Target, a DUF5018 domain-containing protein from Pseudalgibacter alginicilyticus: MDIIIKNIKIMKNIKNILFFLLTIVMFSSCEPRVELDRGQWGNNSDLINVLLYVYEFDEHELQEFYDTGELTPSVRKVQRGTGVNIDDINHTASIDLPAAYSLVDDVVVIAVQHHGTLVEPLNGAPTMGLPADLTGGSYTYRIHSADGNYTDWVITVNQL

Starting design, an 86-residue minibinder: SEMPMSKKDLEKVLKEADSSPPYINEDGNVVINVTVFKPGGITEQYSIKFEVDDDDKVKAQVLKYEFDKKGKWDQYSAEVDLDEDN

The site has two main parts. A helical stretch at the target's N-terminus presents hydrophobic side chains (I4, I5, I8, M11) beside K9 and K12. The target's strands and loops from Q113 to L130 offer backbone hydrogen bonds and nonpolar surface, with Y53 and K77 nearby. The binder meets both parts with a helix, a series of strands and their loops. All structures and binding effects described here are computed, not measured.

## Trial 1

After E26P, F67D and L82I, the predicted affinity is much lower. In the starting design, the binder's loop residues E26 and L82 rest against target Q40 and I5, while F67, on strand 4, covers target L118. The variant has no reliable pose. Placing a carboxylate against leucine is a plausible cause, although proline may also strain its loop. The starting design is kept.

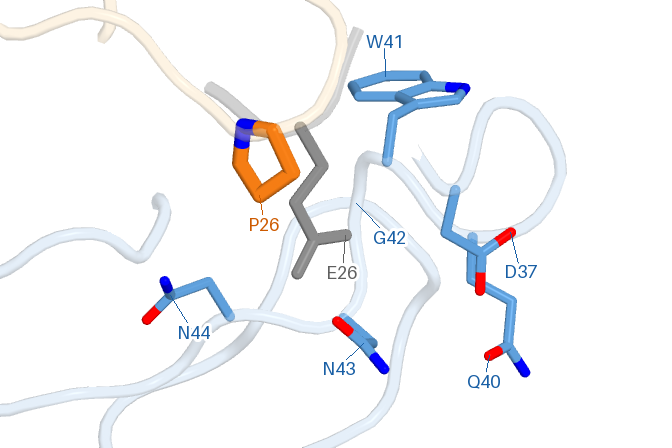
E26P near target Q40, with the variant laid onto the earlier pose; the old side chain is gray, the new one orange and target residues blue. Only one of the repeated predictions is pictured each time, with dashes for its possible hydrogen bonds; only those that persist from model to model count as bonds in the text.

## Trial 2

With I42G, K49H and Y65T, predicted binding improves greatly. On the binder's strand 3, G42 grazes target L130 where isoleucine had no steady contact, and H49 trades lysine's packing on target W41 for a light touch on T117. Binder T65 keeps target L118 but gives up T117.

The pose shifts, so that binder D18 hydrogen-bonds to target Y53 and binder F37 packs against target Y53 and V109. This new seating may explain the gain, though no single substitution can be credited. The variant becomes the best design so far.

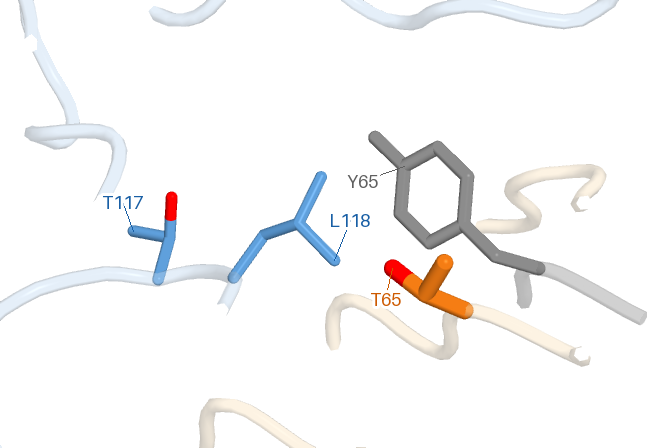
Y65T beside target T117 and L118.

## Trial 3

Together, E16D and T65Y push predicted binding downward. Binder position 16, in the helix, has no steady target contact in either form, while the restored tyrosine again spans target T117 and L118. As the pose shifts, binder V30 gains target I8 and binder P39 loses target L71. These exchanges do not clearly explain the decline, although aspartate's low helix propensity may contribute. Neither substitution is retained.

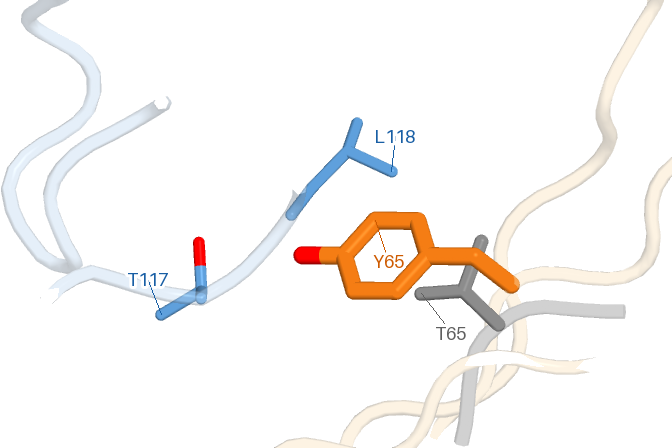
T65Y beside target T117 and L118.

## Trial 4

E11D, D18Y and F67V give a much weaker predicted binder. Beforehand, binder E11 lies against target M1, D18 pairs with target K77 and hydrogen-bonds to Y53, and F67 covers target L118, P121 and T127. No dependable pose remains. Tyrosine cannot form the salt bridge and valine has less reach than phenylalanine, so either could be responsible. The variant is discarded.

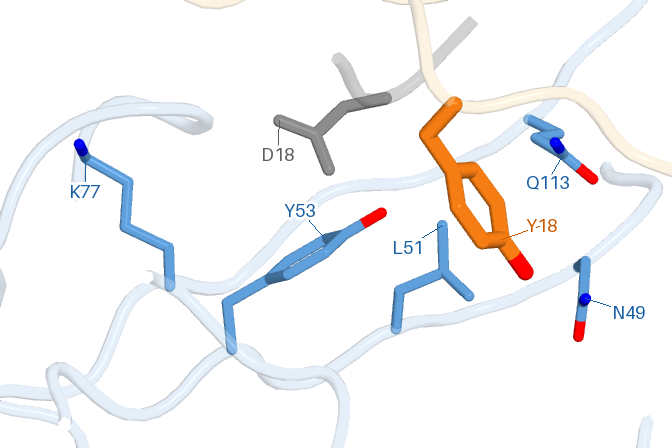
D18Y among target residues including Y53, K77 and Q113.

## Trial 5

After V34A and T43S, the computed affinity is far lower. Binder position 34, on strand 2, has no steady target contact before or after. On strand 3, S43 keeps threonine's hydrogen bond to the backbone of target M128 but loses its packing on G129 and L130.

In the shifted pose, binder D18 parts from target Y53, and binder S19 loses its backbone hydrogen bond to target Q113. The damage may therefore arise from how the whole binder sits. Both substitutions are dropped.

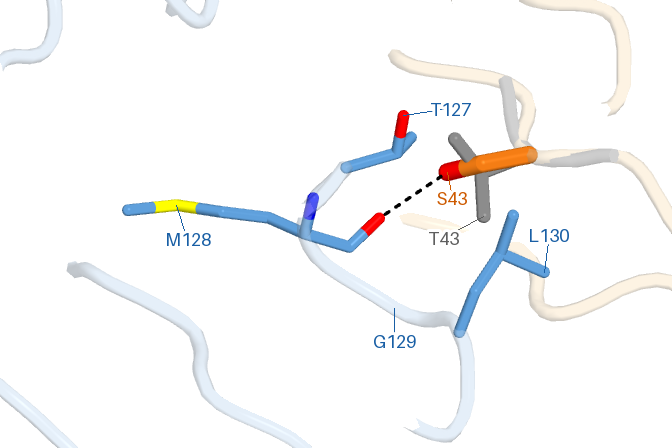
T43S beside target T127, M128, G129 and L130.

## Trial 6

With S19E and T43S, predicted binding holds about steady. The binder's loop residue 19 reaches target Q113 through its backbone, a bond that glutamate preserves. Binder S43 now keeps both the hydrogen bond to target M128 and the packing on G129 and L130, although the pose moves and binder S20 loses target Q113 and H114. Serine at 43 thus seems insufficient to explain the previous decline. The best design so far is unchanged.

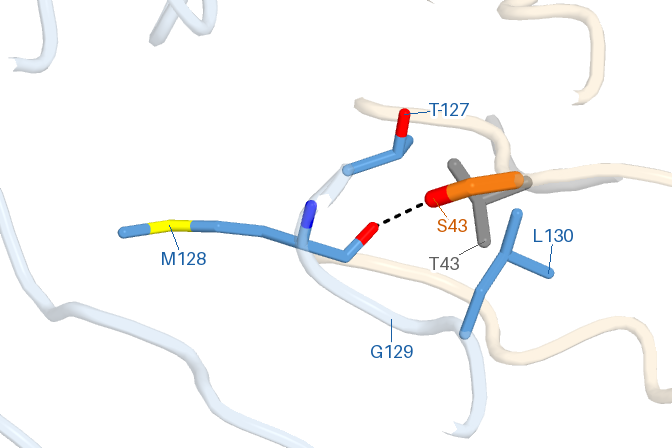
T43S against the target loop from T127 to L130.

## Trial 7

In combination, T35V, T65Y and D74K push predicted binding upward. Binder V35, on strand 2, brushes target G129, where threonine had no steady contact; position 74 has none with either charge. Binder Y65 again covers target T117 and L118. The pose shifts, bringing binder L63 onto target T117 and V30 onto I8, while T43 loses its bond to target M128 and F67 leaves P121.

Broader nonpolar packing may help, but T65Y also appeared in the weaker variant of trial 3, so its value remains uncertain. All three substitutions are carried forward.

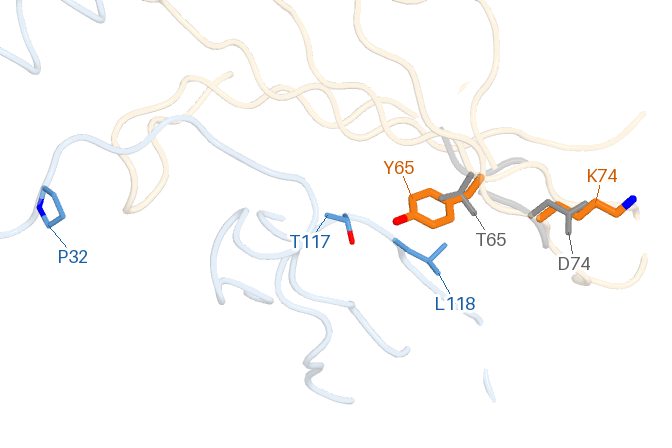
T65Y and D74K, with target P32, T117 and L118.

## Trial 8

G28Q and K69I yield a far poorer predicted binder. Binder Q28, on strand 2, reaches target K15, which glycine did not. The loop residue I69 lightly touches target T127 as well as the L130 that lysine grazed, and binder F67 regains target P121. These added contacts do not account for the loss; glycine may permit a backbone shape that glutamine resists. Neither change is kept.

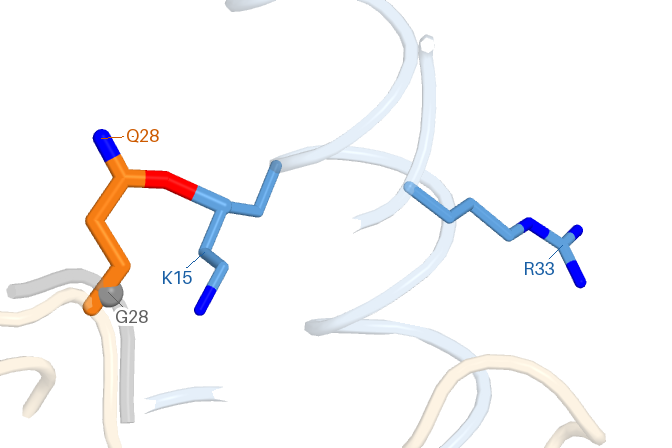
G28Q near target K15 and R33.

## Trial 9

After Y65Q and F67D, the modelled affinity is much lower. Both substitutions remove aromatic rings from the binder's strand 4, which together covered target T117, L118 and T127. The variant cannot be placed with confidence. Polar replacements probably suit this patch poorly, especially aspartate, whose charge is costly to bury. The trial 7 design remains the best so far.

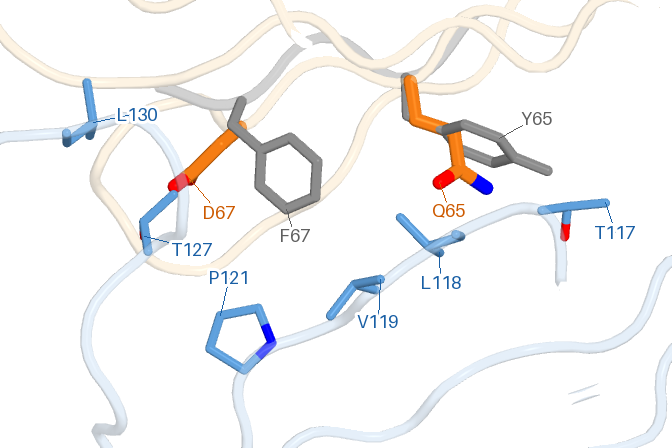
F67D and Y65Q near target T117, L118 and T127, with the variant laid onto the earlier pose.

## Trial 10

With V34A and G41K, predicted binding improves. Neither of these binder strand positions touches the target steadily before or after, and binder S19 loses its backbone bond to target Q113. The contacts leave the gain unexplained; an effect on the binder's own fold is possible. V34A also accompanied the large decline in trial 5, so its effect may depend on context. Both substitutions enter the best design so far.

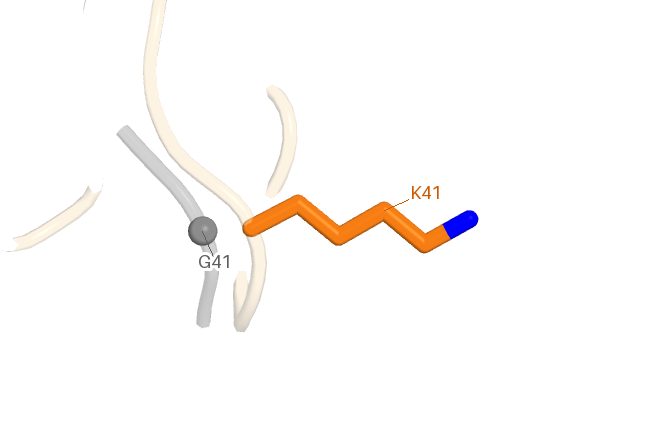
G41K, with no target residue close enough to be drawn.

## Trial 11

Together, E26D and S47N push predicted binding downward. Binder E26 lay against target G42 and hydrogen-bonded to the backbone of N43, whereas the shorter aspartate only skims G42. On strand 3, N47 still packs on target T117 but lacks serine's bond to the G116 backbone.

The shifted pose restores hydrogen bonds from binder S19 and T43, yet pulls L63 and Y65 off target T117 and L14 off target M1. The larger asparagine may fit poorly beside that strand. The variant is set aside.

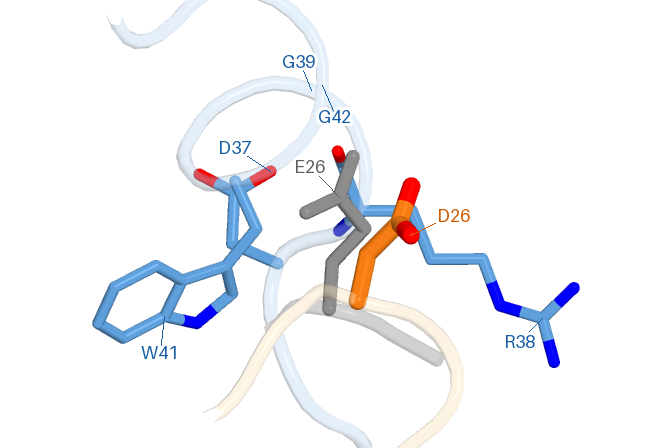
E26D near target W41 and G42, with the old binder laid onto the new pose.

## Trial 12

E26T and G40A bring no appreciable change in predicted binding. Binder T26 also loses the bond to target N43 and only skims G42, while A40 gives up glycine's faint loop contact with target E70 and L71. Binder T43 regains its bond to target M128, and binder K7 loses its salt bridge to target D2. The bond to N43 appears dispensable, which casts more suspicion on S47N in the preceding trial. Neither substitution is adopted.

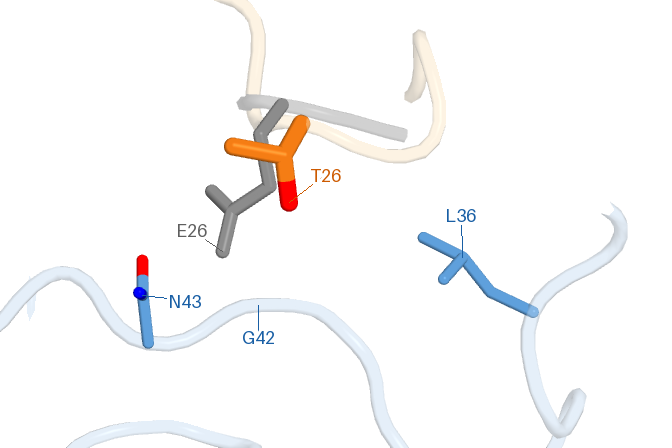
E26T near target L36, G42 and N43, with the old binder laid onto the new pose.

## Trial 13

After L10Y, S20A and K69L, the predicted affinity is lower. In the binder's helix, Y10 loses leucine's packing on target M1. Binder A20 still rests on target Q113, but L69 exchanges a salt bridge to target E70 for slight contact with L130.

Binder K7, E11 and P39 also lose target D2, M1 and L71, respectively, although binder N29 gains a hydrogen bond to target K15. A loosened helix and the missing charge are both plausible causes. The variant is not retained.

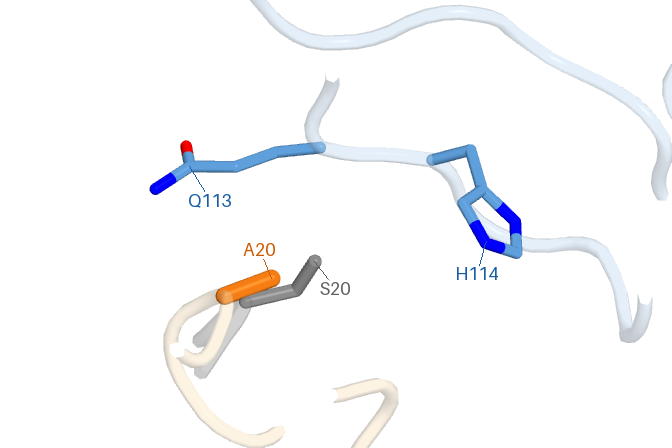
S20A beside target Q113 and H114.

## Trial 14

With Y23R, Y65F and F67M, predicted binding deteriorates sharply. Binder Y23, on strand 1, had stacked against target H115 and hydrogen-bonded to its backbone, while Y65 and F67 covered the patch around target L118. No credible pose emerges. Positions 65 and 67 stay hydrophobic, so ring shape at 67 may matter, though losing Y23 could equally be the cause. The best design so far stands.

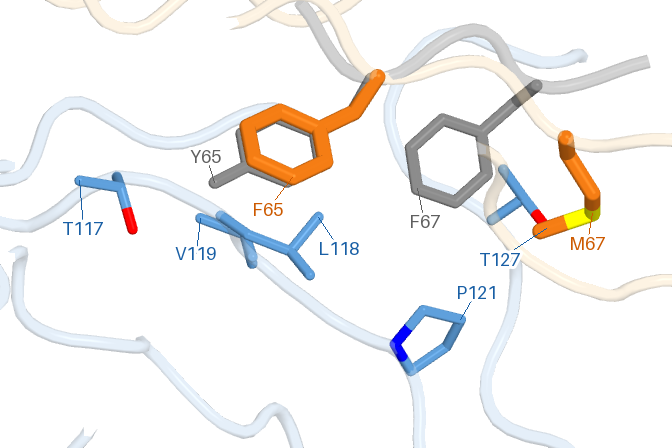
F67M and Y65F near target T117, L118 and T127, with the variant laid onto the earlier pose.

## Trial 15

Taken together, T43S, Q61D and E84L leave predicted binding about where it was. Binder S43 keeps its packing on target G129 and L130 and adds a bond to the M128 backbone. Binder positions 61 and 84 have no steady target contact in either form. As the pose shifts, binder F67 gains target P121, while I24 loses target M11 and E26 loses G42 and N43. These changes may offset one another, and none of the substitutions is kept.

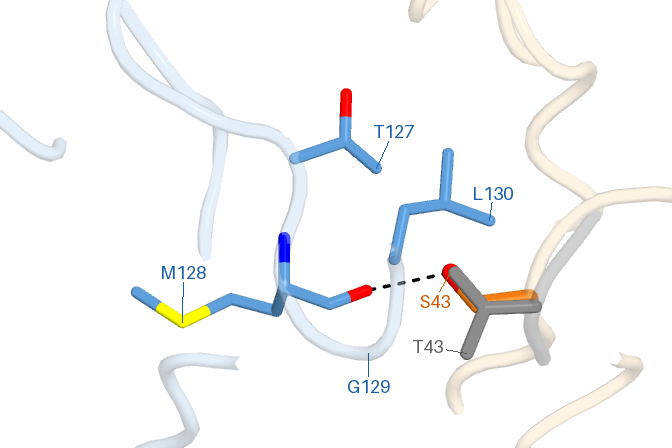
T43S next to target M128, G129 and L130.

## The resulting design

The best design overall comes from trial 10: SEMPMSKKDLEKVLKEADSSPPYINEDGNVVINAVVFKPGKGTEQYSIHFEVDDDDKVKAQVLKYEFDKKGKWKQYSAEVDLDEDN

It differs from the start by V34A, T35V, G41K, I42G, K49H and D74K, with tyrosine restored at 65. Its predicted binding is far better, and its interface is modelled with confidence.

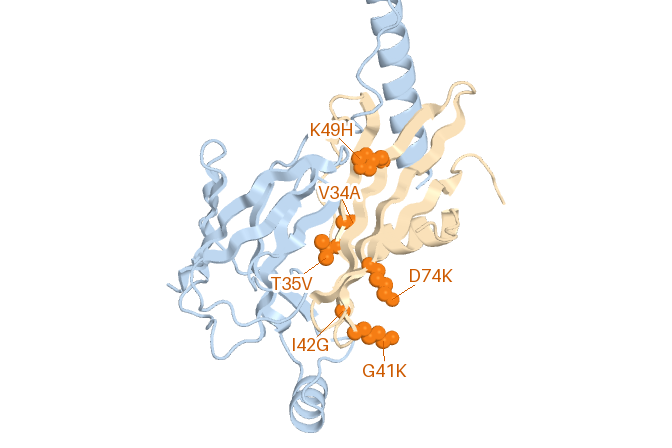
The final complex, with the target in pale blue, the binder in pale orange and side chains that differ from the start as orange spheres.

## What the target wants

The predictions favor hydrophobic cover for both parts of the site. Binder L10, L14, I24, V30, F50, V58 and L82 shield the target's N-terminal stretch, while L63, Y65, F67 and W73 cover target T117 and L118, and F37 lies against target Y53. Every variant replacing binder F67 loses its pose, although each carries other substitutions too. Position 65 can accept threonine as well as tyrosine.

Polar groups are favored where they meet the target's backbone or an opposite charge. Binder Y23, N33, Q45 and S47 hydrogen-bond along target H114 to V119, and threonine or serine can serve at binder position 43. Binder D18 and D83 pair with target K77 and K9, and binder K7 and K69 with target D2 and E70.

The predictions argue against placing a charge at binder position 67, giving up D18 or Y23, enlarging L10, G28 or S47, and making K69 hydrophobic. Because substitutions were tried in groups, each of these cautions is an inference.